A minibinder for a flagellar basal-body/hook protein

Our target was a flagellar basal-body/hook protein C-terminal domain-containing protein from Alphaproteobacteria, possibly just one domain of it. The site was a largely hydrophobic surface on its helices, together with a short connecting loop.

The target sequence was: MDPIATARYGLMAATQRFESSAVRVATQGVEGSDVDVGQEMVGMIEAKTAFSANISVIKFAQDMWDSLLDLQR

The starting design, an 82-residue minibinder, was: DELEEIEEVEEEALEEVDEAATTEAEKLFAPPIKKHIRGSARAQKRIIRRARRSGKGGKRIARAALRRQKRIVRVFLRVVHI

Structure prediction before any mutation:
């Protein structure tokens, strides 16, 4: 399994999770929805954490790839 | 005026998000957070304007919208700091 492809998918999933919770928080009270602000805040924090972890995976994999290419030169 | 206060809360929050975003990951997440802060401010201002056109209860609705905007901003600022 390609770790960069997996991490890119993880970035997309984290962004979608953040956007879902953020929309609910941003629109609370507008359409009569009852929003659990604490639950949505936890969801946004988890999404941000997952996003940061996937960025770190991509950067690590890119640095390893660049190092391997340098050795072959 | 509640409309002006919402705009002031929005402007202050946008600055605080930029100041809080110090790491590369935080800087990448700051634009979507700022987008939702702007969107919530527009939604609350729309509520106030509609209430004022109807006349009755407009002041109470405007104060509630302002309090809601302040709460929403607080949530997003906590998210950016974590």
């Amino acid at each position: 399994m390609d770790p960069i492809a997996t991490a890119r998918y993880g970035l997309m999933a984290a962004t979608q999770r953040f956007e879902s919770s953020a929309v609910r928080v941003a629109t609370q009270g507008v359409e009569g929805s009852d929003v659990d602000v604490g639950q949505e805040m936890v969801g946004m924090i988890e999404a941000k954490t997952a996003f940061s972890a996937n960025i770190s995976v991509i950067k690590f994999a890119q640095d390893m790839w660049d190092s391997l290419l340098d050795l072959q030169r | 005026d509640e409309l002006e206060e919402i705009e002031e809360v929005e402007e202050e929050a946008l600055e605080e998000v930029d100041e809080a975003a110090t790491t590369e990951a935080e800087k990448l997440f700051a634009p979507p957070i700022k987008k939702h802060i702007r969107g919530s401010a527009r939604a609350q201002k729309r509520i106030i304007r509609r209430a004022r056109r109807s006349g009755k209860g407009g002041k109470r609705i405007a104060r509630a919208a302002l309090r809601r905007q302040k709460r929403i901003v607080r949530v997003f600022l906590r998210v950016v700091h974590i």

Its second and third helices lay across target residues F18, A22, M44 and F51 and reached the target loop at Q28 to V30. All structures and binding outcomes here were computer predictions, not measurements. Each variant mutated the best binder so far, the current lead, which at first was the starting design.

The first variant was R68K, in the binder's third helix, where arginine rested against target Q28 and G29. Compared with the current lead, it showed about the same predicted affinity and was not kept. Lysine retained Q28 but left G29, and binder I72 lost target V25. One long, positive side chain could apparently replace another.

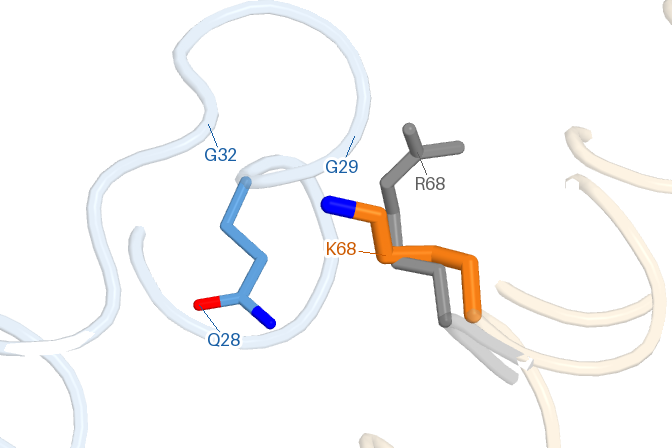
R68K is shown with the old side chain in gray, the new one in orange, and target Q28, G29 and G32 in blue. These views use one predicted model apiece and draw its polar contacts as dashes; the text goes by what most predictions agree on, which may be fewer bonds.

Next came R71T, at an arginine that hydrogen-bonded to target Q28. After this mutation, predicted affinity was on a par with the current lead, which stayed. Threonine made no lasting contact, and binder I72 and V75 lost target Q28 and V25 respectively. The hydrogen bond therefore seemed dispensable.

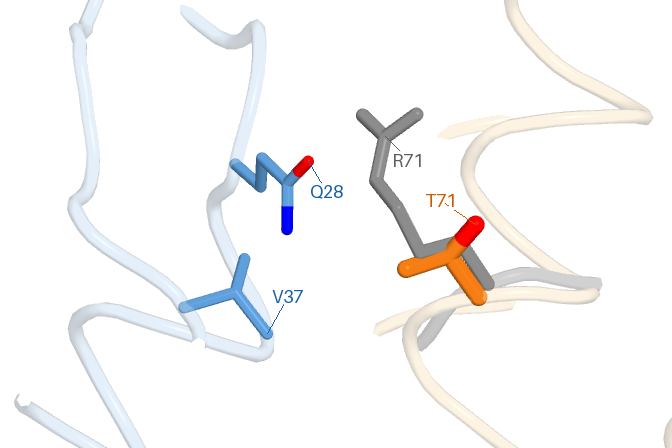
R71T is shown beside target Q28 and V37.

E26D+R68I changed both a second-helix glutamate that grazed target K48 and the arginine against target Q28 and G29. Under this pair, predicted affinity went down, and neither mutation was kept. No reliable bound structure emerged, and this variant alone could not separate their effects.

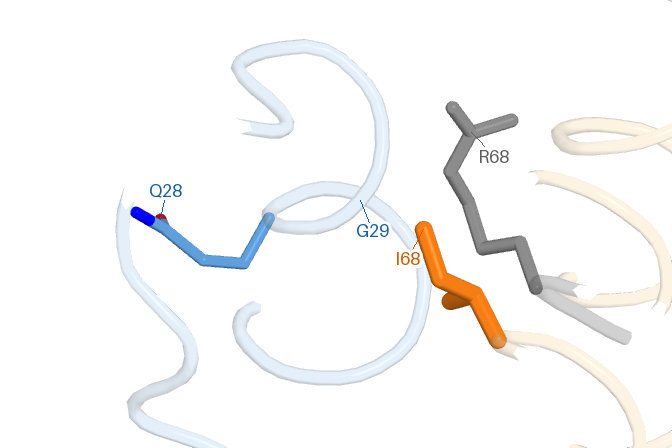
R68I, from the double mutant, is shown with target Q28 and G29.

R68I then replaced that loop-contacting arginine by itself. Once this variant was considered, binding was expected to decrease, so it was dropped. Its placement was again uncertain, but the loss did not require E26D. Branched, uncharged isoleucine probably lacked the reach or charge shared by arginine and lysine.

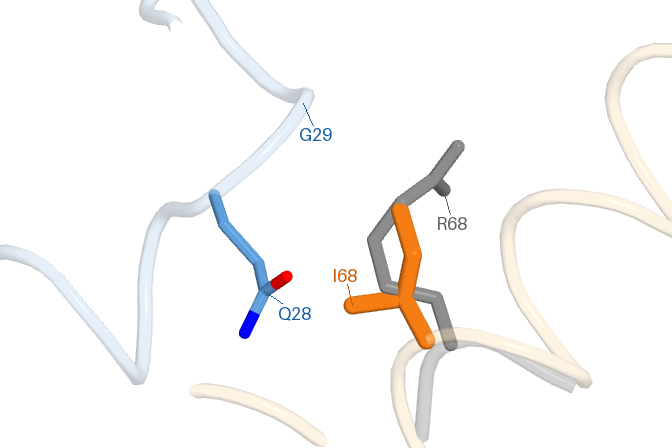
R68I is overlaid on the earlier design's pose, near target Q28 and G29.

I72R changed a third-helix isoleucine nestled against target V25, A26 and Q28. Taken on its own, it appeared to disfavor predicted binding and was discarded. Its contacts could not be assigned with confidence, though a long, charged side chain plausibly suited this mostly nonpolar patch poorly.

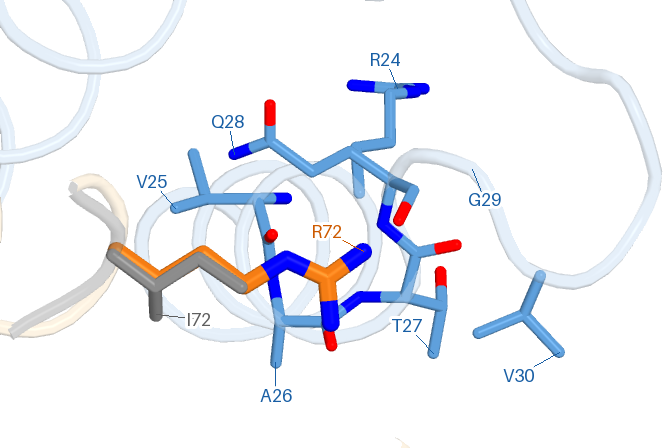
I72R is overlaid on the earlier design's pose, alongside target R24 through V30.

V80A shortened a valine at the end of the third helix, whose backbone hydrogen-bonded to target K48. With V80A, the modelled association improved greatly, and this became the current lead. The backbone bond survived. Binder A25 gained target I55 and binder P32 gained target F18, while binder I72 lost target A26 and binder I82 lost its backbone bond to K48. Alanine, being smaller and more favorable in a helix, may have let the binder settle differently.

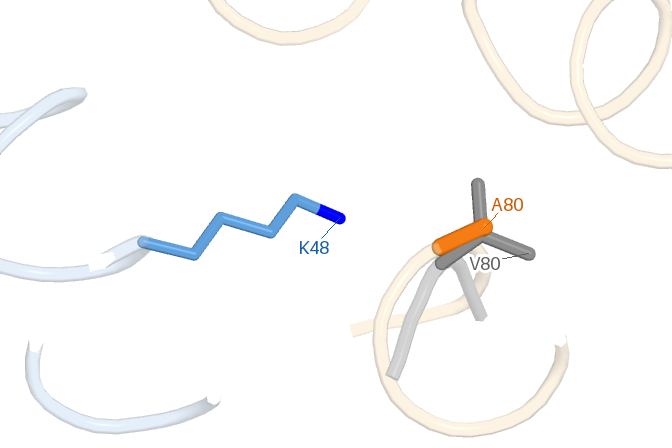
V80A is shown next to target K48.

On that background, R68H replaced the arginine lying against target Q28 and G29. Compared with the current lead, this binder showed a large loss of predicted affinity and was set aside. It could not be placed reliably. Histidine is shorter than lysine and mostly neutral, which again suggested a need for length or charge.

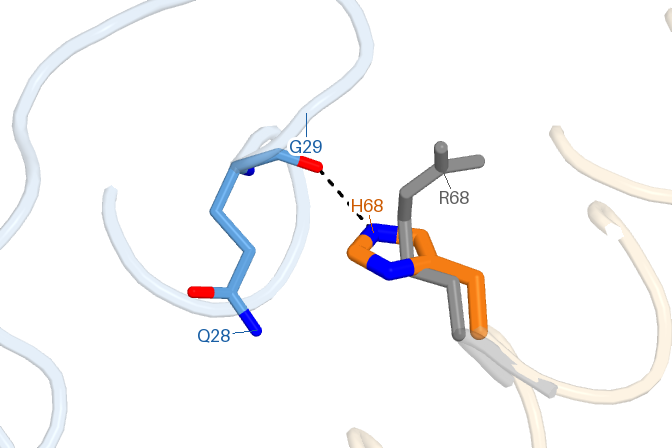
R68H is shown with target Q28 and G29.

F29E changed a second-helix phenylalanine that sat among target F18, K48 and F51. After this mutation, predicted affinity fell far below the current lead, so phenylalanine stayed. There was no dependable complex to inspect. Glutamate probably could not replace the ring's packing against aromatic neighbors, even with a lysine nearby.

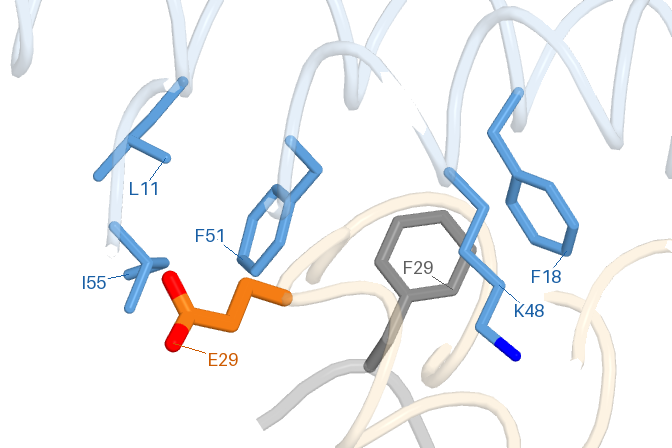
F29E is overlaid on the earlier design's pose, among target L11, F18, K48, F51 and I55.

I72L+V79K altered two third-helix residues: I72 now touched target Q28, while V79 contacted target M44 and made a backbone hydrogen bond to target K48. Under these mutations, computed affinity went down sharply, and both were dropped. The bound arrangement was uncertain. A charge beside M44 was a plausible cause, but the leucine could also have contributed.

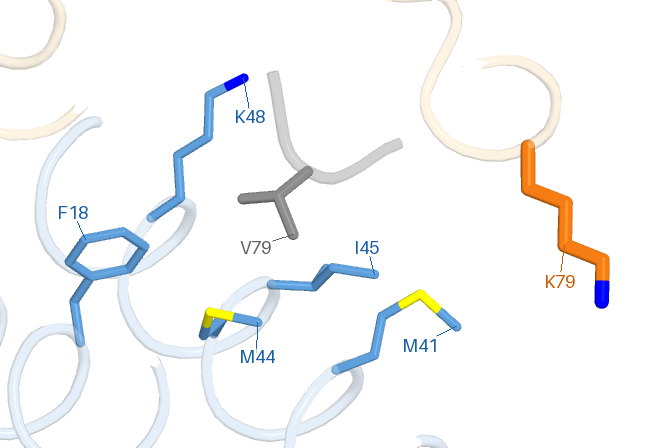
V79K is overlaid on the earlier design's pose, near target F18, M41, M44, I45 and K48.

P32L replaced a second-helix proline touching target F18. For this variant, binding was expected to increase greatly, and P32L joined V80A in the current lead. Leucine kept F18 and reached target T15, while binder I72 regained target A26. It likely offered more hydrophobic surface and steadied the helix, since proline cannot donate a backbone hydrogen bond.

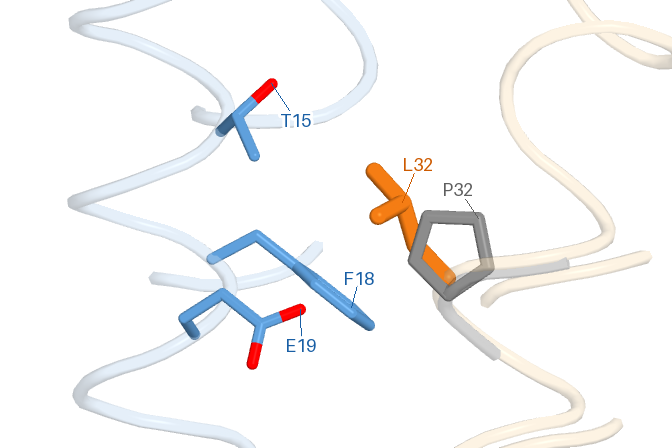
P32L is shown beside target T15, F18 and E19.

Farther along that helix came G39L+A43V. The glycine had no consistent target contact, and the alanine only brushed target V30. Taken together, the mutations appeared to favor predicted binding, and both entered the current lead. L39 met target A26, V43 met target T27, and binder I47 gained target G29. Binder H36 lost its hydrogen bond to target E19, and binder I72 and V75 lost target A26 and V25 respectively. Added packing near the loop may have outweighed those losses, though neither mutation could be credited separately.

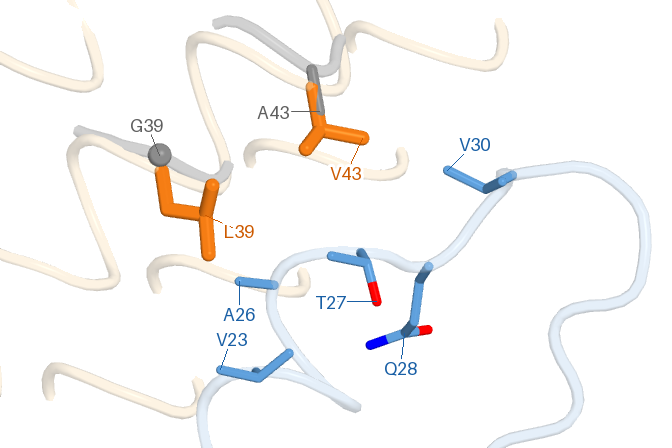
G39L and A43V are shown with target V23, A26, T27, Q28 and V30.

H36F+I82A changed the histidine lying over target E19, A22 and V23, and the terminal isoleucine against target I45. With this pair, the modelled association seemed to hold, and the current lead was unchanged. F36 added target F18, while A82 kept I45 and made a backbone hydrogen bond to target K48. Binder F76 also reached F18, and binder V79 reached I45. These additions did not explain the level result.

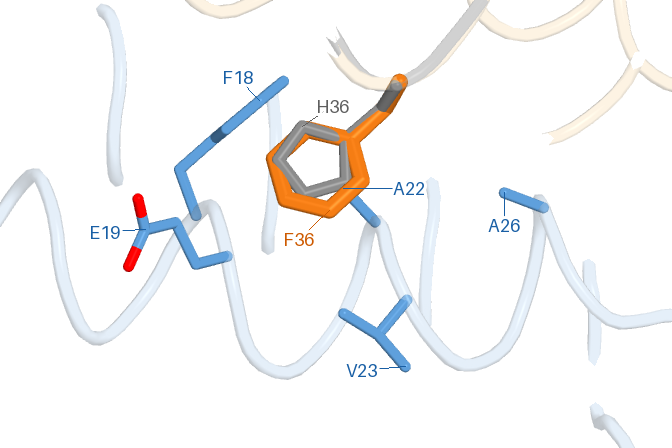
H36F is shown over target F18, E19, A22, V23 and A26.

H36Y changed only that histidine over target E19, A22 and V23. Compared with the current lead, it showed essentially no change in predicted affinity and was not adopted. Tyrosine kept those neighbors, added target F18 and hydrogen-bonded to E19, while binder L32 gained E19 and binder F76 gained F18. Any of the three rings apparently covered this patch adequately.

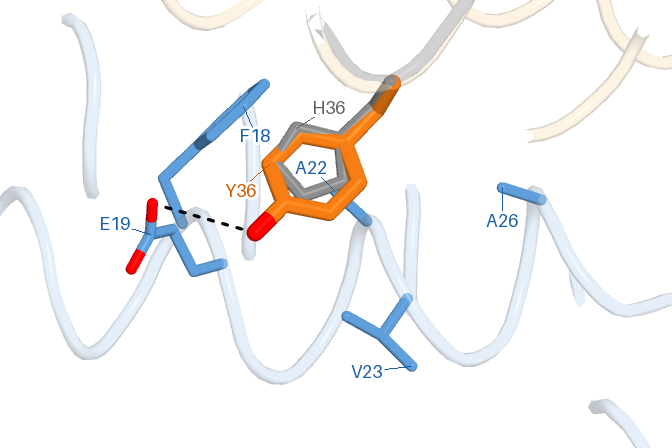
H36Y is shown against target F18, E19, A22, V23 and A26.

R68K was then tried on the current lead, where arginine still touched target Q28 and G29. After the swap, predicted affinity was about level, and arginine was retained. Lysine hydrogen-bonded to Q28 and contacted target V30. Binder I47 moved from G29 to V30, binder L39 gained target T27, and binder I72 lost Q28. The loop seemed to accommodate either long, positive residue.

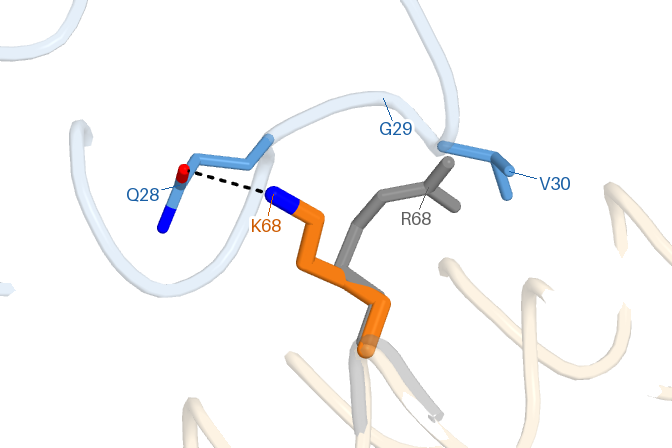
R68K is shown beside target Q28, G29 and V30.

R68Q put glutamine in place of the same arginine at target Q28 and G29. Under R68Q, predicted affinity went down steeply, and it was discarded. The binder shifted on the target: Q68 contacted target I4 and W65, hydrogen-bonding to the latter, and binder I47 and I72 lost their loop contacts. Polarity without arginine's or lysine's charge and reach seemed insufficient.

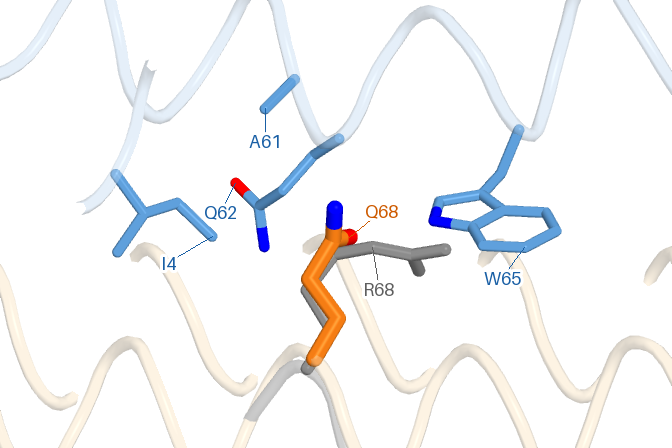
R68Q is shown with the old binder overlaid on the new pose, near target I4, A61, Q62 and W65.

V79D changed the valine that leaned on target M44 and bonded through its backbone to target K48. For this variant, binding was expected to decrease greatly, so the current lead stood. No trustworthy placement emerged. As with lysine here, the cost of burying a charge against a hydrophobic surface was a likely explanation.

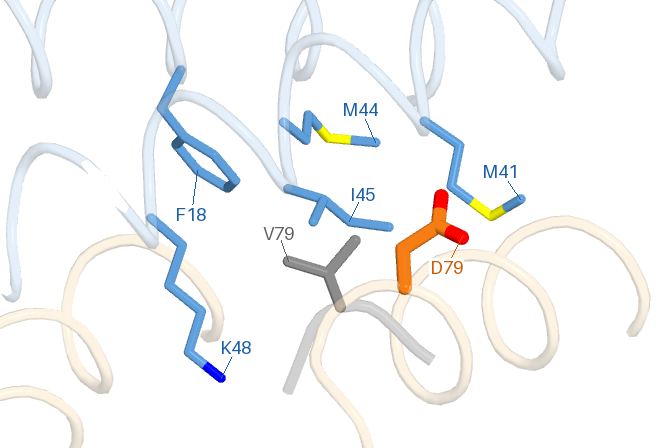
V79D is overlaid on the earlier design's pose, among target F18, M41, M44, I45 and K48.

The best design overall carried P32L+G39L+A43V+V80A. It was predicted to bind far better than the start, with a confidently modelled interface.

Its sequence was: DELEEIEEVEEEALEEVDEAATTEAEKLFAPLIKKHIRLSARVQKRIIRRARRSGKGGKRIARAALRRQKRIVRVFLRVAHI

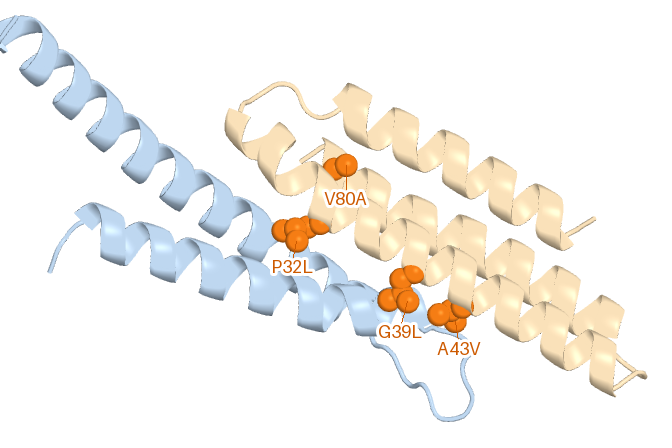
The whole final complex is shown with the target in pale blue, the binder in pale orange and the mutated side chains as orange spheres.

So what did this target want? The predictions favored a hydrophobic face spanning two binder helices. On the second helix, that meant aromatic F29 against target F18 and F51, leucine rather than proline at 32, and the nonpolar pair L39 and V43 over target A26 and T27. On the third, it meant nonpolar I72, V75, F76 and V79 across target V25, M41 and M44, although V75 and F76 were never varied. Small alanine was preferred to valine at binder position 80, whose backbone met target K48.

At binder position 68, the predictions favored arginine or lysine, though no acidic contact explained that preference. Position 71 tolerated threonine, and position 36 accepted histidine or tyrosine, as well as phenylalanine alongside I82A. The choices to avoid were isoleucine, histidine or glutamine at 68, and charged side chains in the hydrophobic face at 29, 72 or 79.